Shaping a nanobody against holo-[acyl-carrier-protein] synthase

The surface this nanobody covers on bacterial holo-[acyl-carrier-protein] synthase is mostly helical, with oily and aromatic side chains lying among charged ones. All the structures and outcomes here are computed, and none rests on a measured affinity.

Target sequence: MVKGVGIDIVSVKRIEKILNTYGYRFIKRILSDSELKELEKKGNTAEFLAGRFAVKEAITKTLDKATPFNQIEIIYNENSKPMVRNFPDIFISISHEKDFAIAVAIRVKI

Starting nanobody: QVQLVESGGGLVQPGGSLRLSCAASGFIFDAYTMYWVRQAPGKGPEWLSHMRLISGSTKYTDSVKGRFTISRDNAKNTLYLQMNSLKPDDTAVYYCVAQNMVEPELQYWGQGTQVTVSS

Folding the sequences together gives this model.
Amino acid sequence: MVKGVGIDIVSVKRIEKILNTYGYRFIKRILSDSELKELEKKGNTAEFLAGRFAVKEAITKTLDKATPFNQIEIIYNENSKPMVRNFPDIFISISHEKDFAIAVAIRVKI
Amino acid sequence: QVQLVESGGGLVQPGGSLRLSCAASGFIFDAYTMYWVRQAPGKGPEWLSHMRLISGSTKYTDSVKGRFTISRDNAKNTLYLQMNSLKPDDTAVYYCVAQNMVEPELQYWGQGTQVTVSS
């Protein structure tokens, strides 16, 4: 049974604008420590951050309490599918198209 | 310099509508969460609604959900609050508040605009 649904869309250009002003301080507000390490291997910081911002917004819409984005940890299972650490009841998907990232989060009854 | 200027308040009859505006300047608009807060005489502040400007994500307190709508015009760096089905209990000074997402201790308040709902 679905208990909640969250969706969000994020402009890469808006992320770039904030990154140009605040730099790594912005990145640290959004990404967990493991995601910071993951970012070091990526070629496009703004695209990566837009996806993580979108999915964390979507996740937050399914939660009862506000959770800081850098405390929401996105990990991957053995099939390279994204998951939310410590939230086995939340399923996510992230997609990118040119200048945007979109994400969905579905919280289910366990 | 950061400035927030509210406008659009006034006297309105119960059941009526008003649209409040908050003109923002002096900061990178998208880096902020924008709030509408009201304070009625003799009461503490009530945080009604916010919009995280980077994504457009919104939230509303239960007392105004379905009646009030927060929106923005990025070209004008302006935040709006559309207030419908107004009740006497909505009488208050309404403030626009900007909180920096990266430096959350940075919080800016406008001067407020009076809304009075009365027969």
């Amino acid at each position: 049974m679905v208990k909640g649904v969250g969706i969000d869309i994020v402009s890469v250009k808006r992320i770039e604008k904030i990154l140009n002003t605040y730099g790594y301080r912005f990145i640290k507000r959004i990404l967990s420590d493991s995601e910071l390490k993951e970012l070091e291997k990526k070629g496009n910081t703004a695209e990566f951050l837009a996806g993580r911002f979108a999915v964390k917004e979507a996740i937050t819409k399914t939660l009862d309490k506000a959770t800081p984005f850098n405390q929401i940890e996105i990990i991957y299972n053995e099939n390279s599918k994204p998951m939310v650490r410590n939230f086995p009841d939340i399923f996510i998907s992230i997609s990118h198209e040119k200048d945007f990232a979109i994400a969905v989060a579905i919280r289910v009854k366990i | 310099q950061v400035q927030l200027v509210e406008s659009g308040g006034g006297l309105v009859q119960p059941g009526g509508s008003l649209r409040l505006s908050c003109a923002a300047s002096g900061f990178i608009f998208d880096a902020y969460t924008m709030y509408w807060v009201r304070q009625a005489p003799g009461k503490g502040p009530e945080w009604l609604s916010h919009m995280r400007l980077i994504s457009g994500s919104t939230k509303y307190t239960d007392s105004v959900k379905g009646r009030f709508t927060i929106s923005r015009d990025n070209a004008k760096n302006t935040l709006y609050l559309q207030m419908n089905s107004l009740k006497p209990d909505d009488t208050a000074v309404y403030y626009c508040v900007a909180q920096n997402m990266v430096e959350p201790e940075l919080q800016y308040w406008g001067q407020g605009t009076q809304v009075t709902v009365s027969s």

Numbering runs sequentially along each chain, with no antibody scheme applied. The nanobody's CDR1 loop lies against the target's helical stretch from Arg14 to Tyr22, CDR2 reaches toward the target's Phe53 and Glu57, and CDR3 sits by its Tyr22, Arg25, Phe26 and Arg29. Each variant is built on the best design so far, called the reference, and compared with it. Edits are always to the binder.

With R52Y in CDR2 and V102M and E103Q in CDR3, predicted affinity goes far down. No reliable pose emerges, so only the old contacts offer clues. The binder's Arg52 forms a salt bridge with target Glu57, its Glu103 forms one with target Arg25, and its Val102 rests on target Tyr22, Arg25 and Phe26. Neutralizing both charges is a plausible cause, though the longer methionine may contribute.

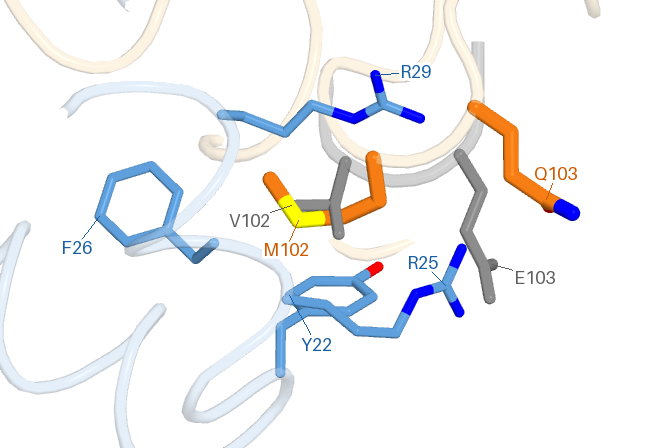
V102M and E103Q beside target Tyr22, Arg25, Phe26 and Arg29, with old side chains in gray, new ones in orange and target residues in blue. Only one of the repeated predictions is pictured each time, with dashes for its possible hydrogen bonds; only those that persist from model to model count as bonds in the text.

Applied to the reference, I28R and D30R in CDR1, with E103F, are predicted to strongly disfavor binding. The model cannot place this variant with confidence. Originally, the binder's Ile28 lies against target Lys17 and Thr21, while its Asp30 pairs with target Arg14. The edits remove acids and add arginines opposite a positively charged surface, which suggests repulsion.

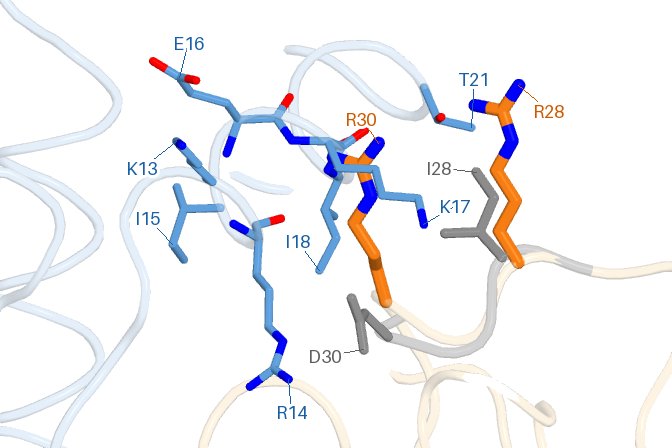
D30R and I28R, laid onto the reference pose, near target Arg14, Lys17, Ile18 and Thr21.

If the binder is given N100W, M101V and E103Y, all in CDR3, it is expected to bind much worse. In the reference, Asn100 hydrogen-bonds to target Tyr22 and Met101 reaches target Phe26 and Phe53. Tryptophan is far bulkier than asparagine, valine has less reach than methionine, and tyrosine lacks glutamate's charge. With no dependable pose, any of these could be responsible.

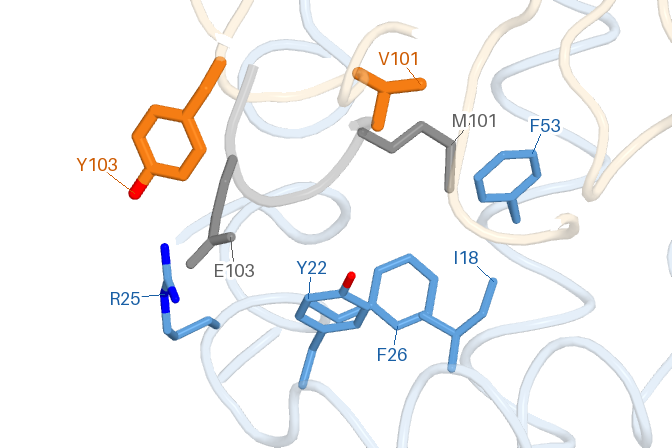
E103Y and M101V, laid onto the reference pose, near target Tyr22, Arg25, Phe26 and Phe53.

Combining L53V and I54S in CDR2 with N100L sends computed affinity sharply down. Binding geometry is again uncertain. The binder's Leu53 only grazes target Arg14, but its Ile54 nestles among target Ile15, Ile18 and Phe53, an oily patch that a small, polar serine should fill poorly. Leucine at 100 also cannot keep the side-chain hydrogen bond to target Tyr22.

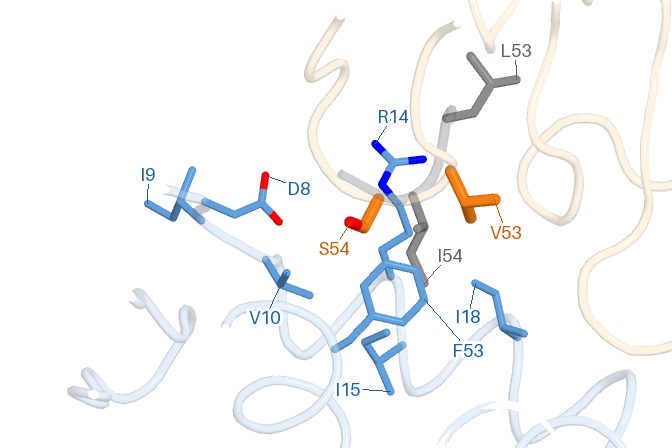
I54S and L53V near target Arg14, Ile15, Ile18 and Phe53.

Together, I28L and M34L in CDR1 and I54L favor binding in the prediction. The binder's residue 28 shifts from target Lys17 and Thr21 onto Ile18, a more fully hydrophobic partner. Residue 54 keeps target Ile18 and Phe53 and trades Ile15 for Arg14. Residue 34 has no lasting contact with the target before or after, so any effect there is probably indirect. Credit cannot be divided here, and all three edits pass into the new reference.

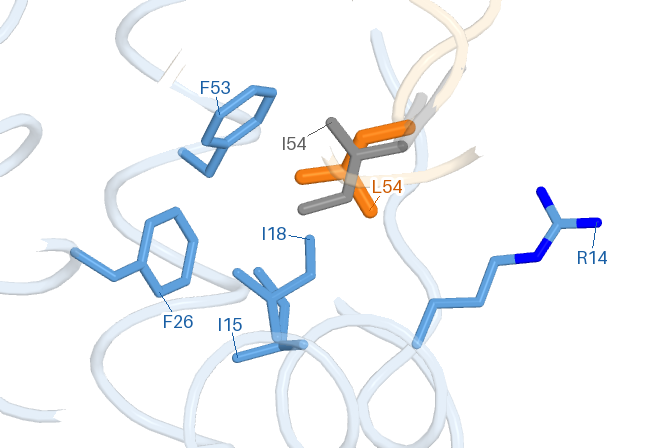
I54L among target Arg14, Ile15, Ile18 and Phe53.

Given K59R in CDR2, the binder is expected to bind about as well as before. Its lysine merely brushes target Asp64 and Ala66, whereas arginine hydrogen-bonds to the backbone of target Thr60 and Asp64. Such bonds at the rim may do little more than replace bonds to water. The reference keeps Lys59.

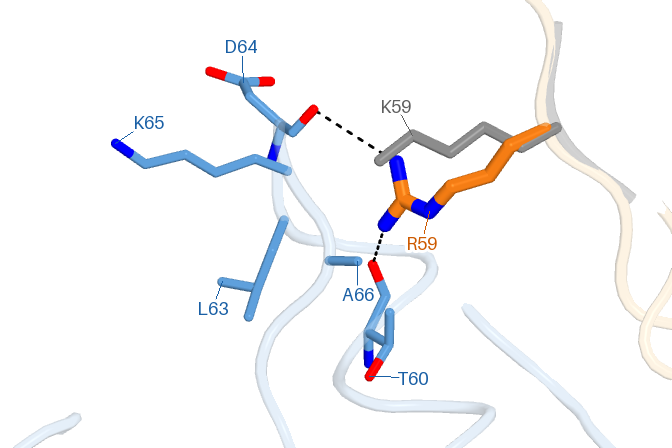
K59R beside target Thr60, Asp64 and Ala66.

With A31V in CDR1 and M101W, predicted affinity goes up. The binder's Ala31 touches target Tyr22, and valine adds Ile18. Tryptophan retains methionine's contacts with target Phe26 and Phe53 and the backbone hydrogen bond to Arg29, while also packing against Arg29, Ile30 and Phe69. Its broad ring seems well suited to this aromatic hollow, although the gain belongs to the pair. Both edits join the reference, in which the binder's Leu28 now spans target Lys17, Ile18, Thr21 and Tyr22.

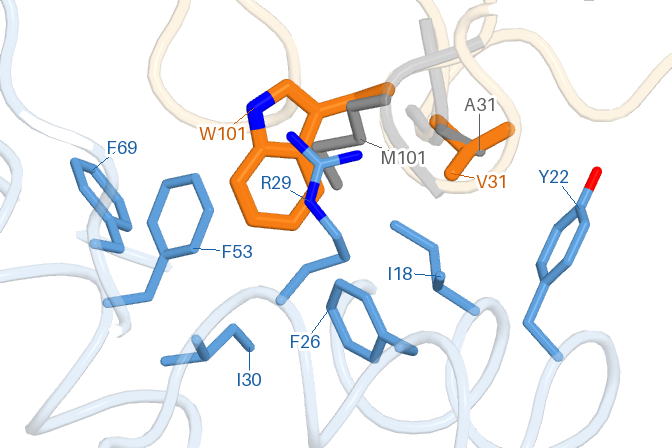
M101W and A31V against target Ile18, Tyr22, Phe26, Arg29, Ile30, Phe53 and Phe69.

Applying L28R, R52P and L53K weighs heavily against predicted binding. No trustworthy pose results. The binder's Leu53 has no steady target partner to lose, but arginine at 28 brings a positive charge toward target Lys17. Proline at 52 removes the salt bridge to target Glu57 and may distort CDR2 as well.

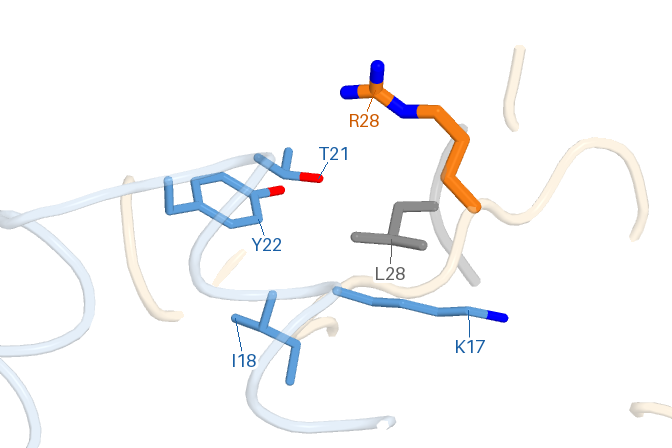
L28R near target Lys17, Ile18, Thr21 and Tyr22.

If the binder carries S55A in CDR2, it is predicted to bind worse. Serine both touches target Glu57 and hydrogen-bonds to it. Alanine still fits, resting against target Phe53 and Glu57, but has no hydroxyl to offer the carboxylate. Since this edit comes alone, it is good evidence that the hydrogen bond is worth more than a little extra packing.

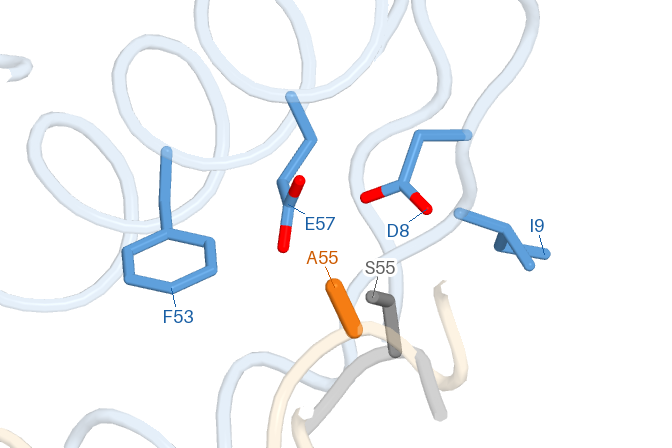
S55A beside target Phe53 and Glu57.

For L28F, R52D and E103D, the affinity forecast is steeply down. The complex has no convincing arrangement. Aspartate at 52 would face target Glu57 with a like charge, and aspartate at 103 may be too short to reach target Arg25. Phenylalanine at 28 stays hydrophobic but needs more room than leucine. The charge reversal is a natural suspect, though it is not tested alone.

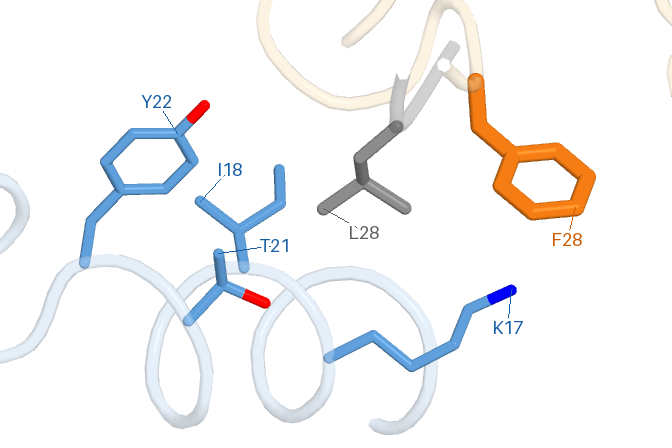
L28F, laid onto the reference pose, near target Lys17, Ile18, Thr21 and Tyr22.

Added to the reference, L28V, D30N and V102I strongly disfavor modelled binding. Each looks mild, yet the model settles on no clear pose. Valine shortens the binder's reach along the target helix, asparagine removes the charge paired with target Arg14, and isoleucine adds bulk against target Tyr22, Arg25 and Phe26. Similar-looking residues need not be interchangeable at an interface.

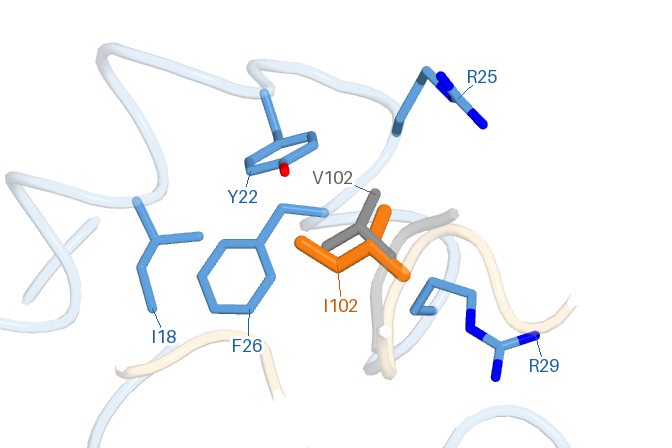
V102I near target Tyr22, Arg25 and Phe26.

Give the binder V102T and it is expected to bind far worse. Threonine has nearly valine's shape and touches the same target residues, Tyr22, Arg25 and Phe26, though the binder's neighboring Glu103 loses its packing against Tyr22. That small change in contacts hardly explains so large a drop. A reasonable inference is that swapping a methyl for a hydroxyl is costly between aromatic rings, where the polar group sheds water and finds no good partner.

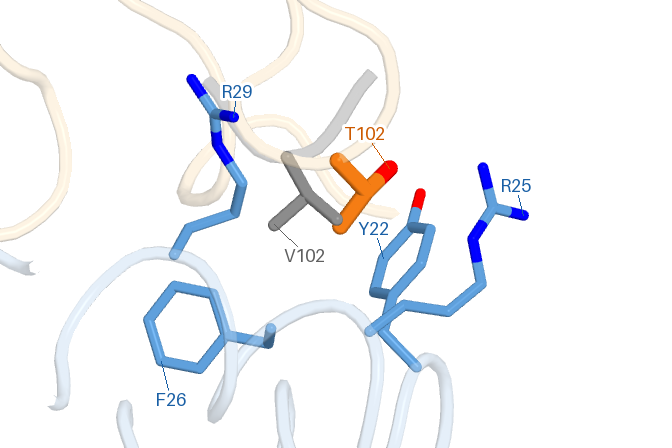
V102T against target Tyr22, Arg25 and Phe26.

With L54F, computed affinity goes down. The ring keeps leucine's contacts with target Arg14, Ile15, Ile18 and Phe53 and extends to Val10. The binder also gains backbone hydrogen bonds from residues 53 and 54 to target Arg14, and its Arg52 meets target Lys61. However, its Ser55 and Ser57 both lose their hydrogen bonds to target Glu57. The larger side chain appears to shift CDR2, costing more than the new contacts return.

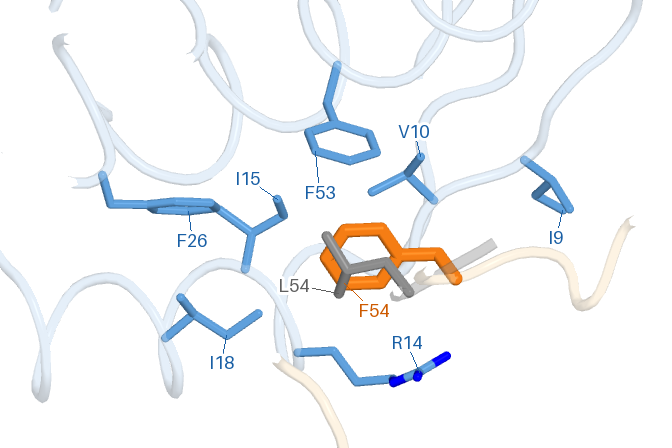
L54F among target Val10, Arg14, Ile15, Ile18 and Phe53.

Applied together, R52K, V102L and E103A are predicted to be very unfavorable for binding. There is no reliable structure to inspect. Lysine keeps the charge facing target Glu57 but lacks arginine's flat, hydrogen-bonding head. Leucine changes the shape presented to target Tyr22 and Phe26, and alanine gives up the salt bridge to target Arg25. Their separate costs are unknown.

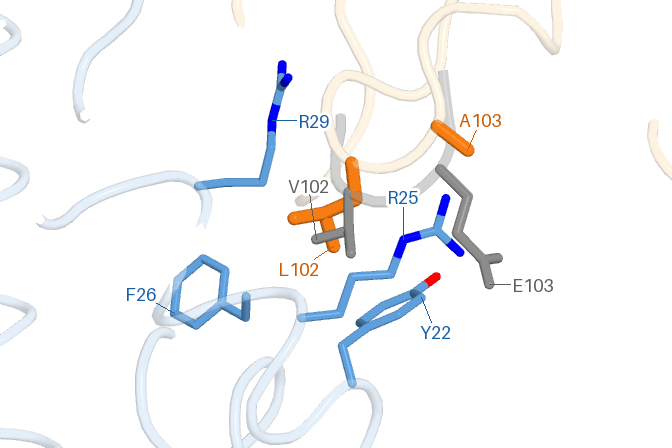
V102L and E103A near target Tyr22, Arg25 and Phe26.

If the binder receives D30R alone, the model expects it to bind much worse. This edit, seen earlier in company, is enough by itself to leave the pose uncertain. Aspartate packs against target Arg14 and forms a salt bridge with it, while the binder's framework Arg72 also lies close to that arginine. The acid probably eases this cluster of positive charge, which another arginine would aggravate.

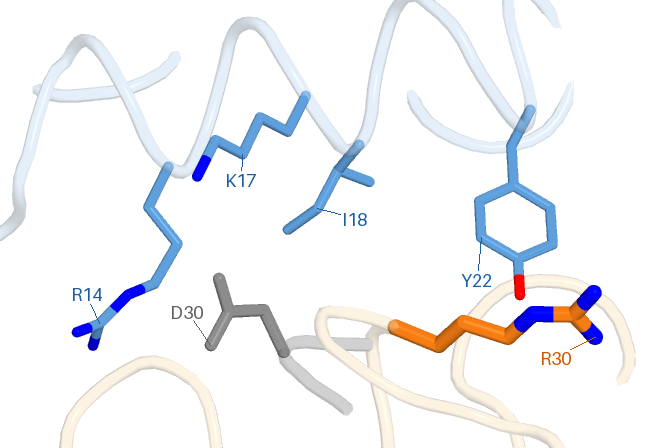
D30R near target Arg14, Lys17 and Ile18.

S55K takes predicted affinity a long way down. Lysine might seem a good match for target Glu57, but it loses serine's contact with that residue and only skims target Asp8. The binder's Ser57 gains a backbone hydrogen bond to target Glu57, while its Trp101 parts from target Phe53. Taken with the alanine result, this suggests that position 55 needs a side chain both small and able to hydrogen-bond.

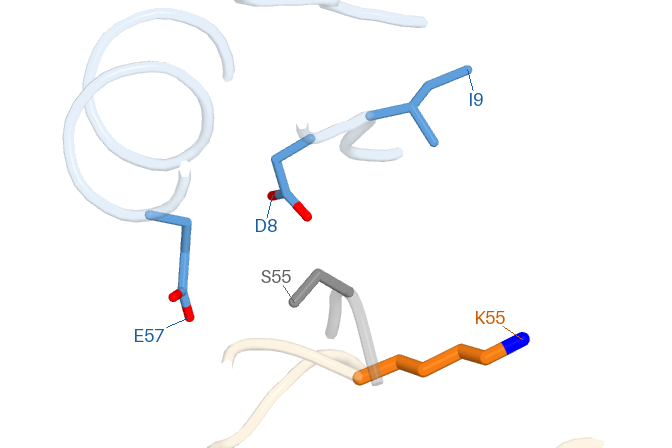
S55K near target Asp8, Ile9 and Glu57.

Made on the reference, L28G, S57G in CDR2 and P104L in CDR3 markedly disfavor binding in the model. Glycine at 28 loses its hold on the target helix, and glycine at 57 gives up the hydrogen bond to target Glu57. Leucine at 104 packs against target Arg29, which proline only grazes in the reference. Elsewhere, the binder's Asp30 stops packing against target Arg14 and its Leu54 leaves target Ile15. New contacts with target Arg14, Leu63 and Phe69 apparently cannot make up for these losses.

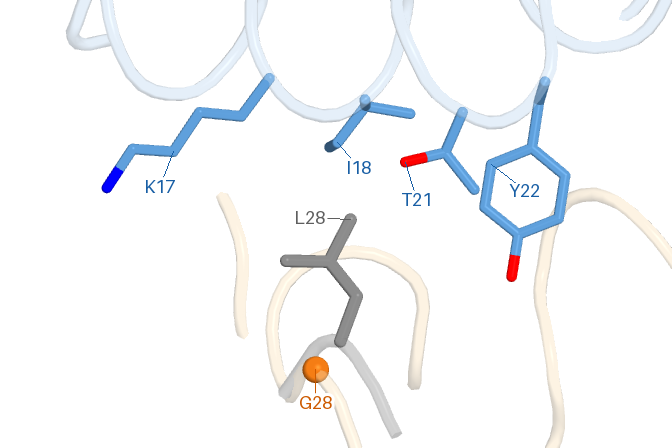
L28G beside target Lys17, Ile18, Thr21 and Tyr22.

If the binder is given L54I, it is predicted to bind better. Restoring the original isoleucine keeps the packing on target Ile18 and Phe53, drops that on Arg14 and Ile15, and adds a backbone hydrogen bond to Arg14. That bond also appears with phenylalanine, so it is unlikely to be the whole explanation. Isoleucine's compact, branched shape may simply seat the loop better. The edit is kept, and it hints that the earlier gain alongside I54L came from I28L or M34L, although the surrounding sequence has since changed.

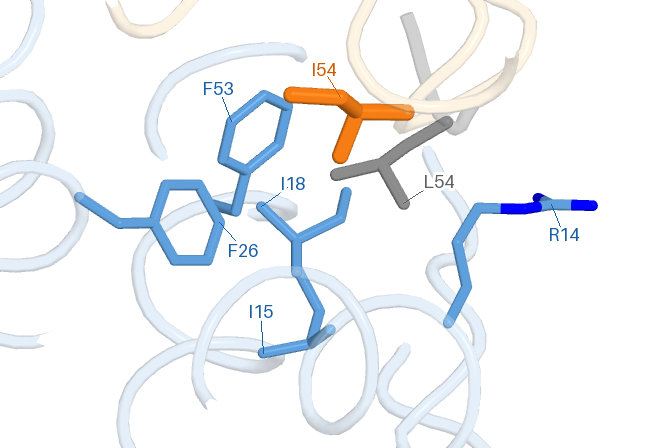
L54I among target Arg14, Ile15, Ile18 and Phe53.

This variant is the best overall. It differs from the start by I28L, A31V, M34L and M101W, has a confidently modelled interface, and is predicted to bind far better.

Final nanobody: QVQLVESGGGLVQPGGSLRLSCAASGFLFDVYTLYWVRQAPGKGPEWLSHMRLISGSTKYTDSVKGRFTISRDNAKNTLYLQMNSLKPDDTAVYYCVAQNWVEPELQYWGQGTQVTVSS

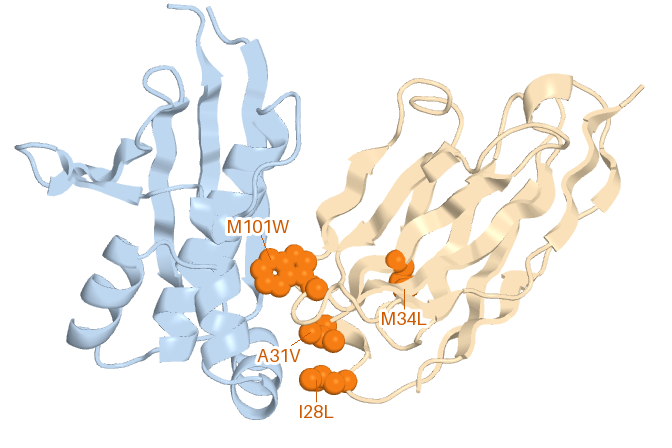
The final complex, with the target in pale blue, the binder in pale orange and side chains that differ from the start as orange spheres.

Against this target, the predictions favor well-fitted hydrophobic side chains at the center. The binder's Leu28 and Val31 cover target Ile18 and Tyr22, its Ile54 meets target Ile18 and Phe53, and its Trp101 fills the hollow lined by target Phe26, Ile30, Phe53 and Phe69. Position 102 does best with nonpolar valine. Lone edits support the choices at 54 and 102, while those at 28, 31 and 101 rest on combinations.

Around that center, the predictions favor matched polar partners: an acid at binder position 30 for target Arg14, glutamate at 103 for target Arg25, arginine at 52 and serines at 55 and 57 for target Glu57, and asparagine at 100 for target Tyr22. The evidence is most direct at 30 and 55. They argue against positive charge facing target Arg14, a hydroxyl at 102, an aromatic ring at 54, and either removing the hydroxyl or adding a long side chain at 55.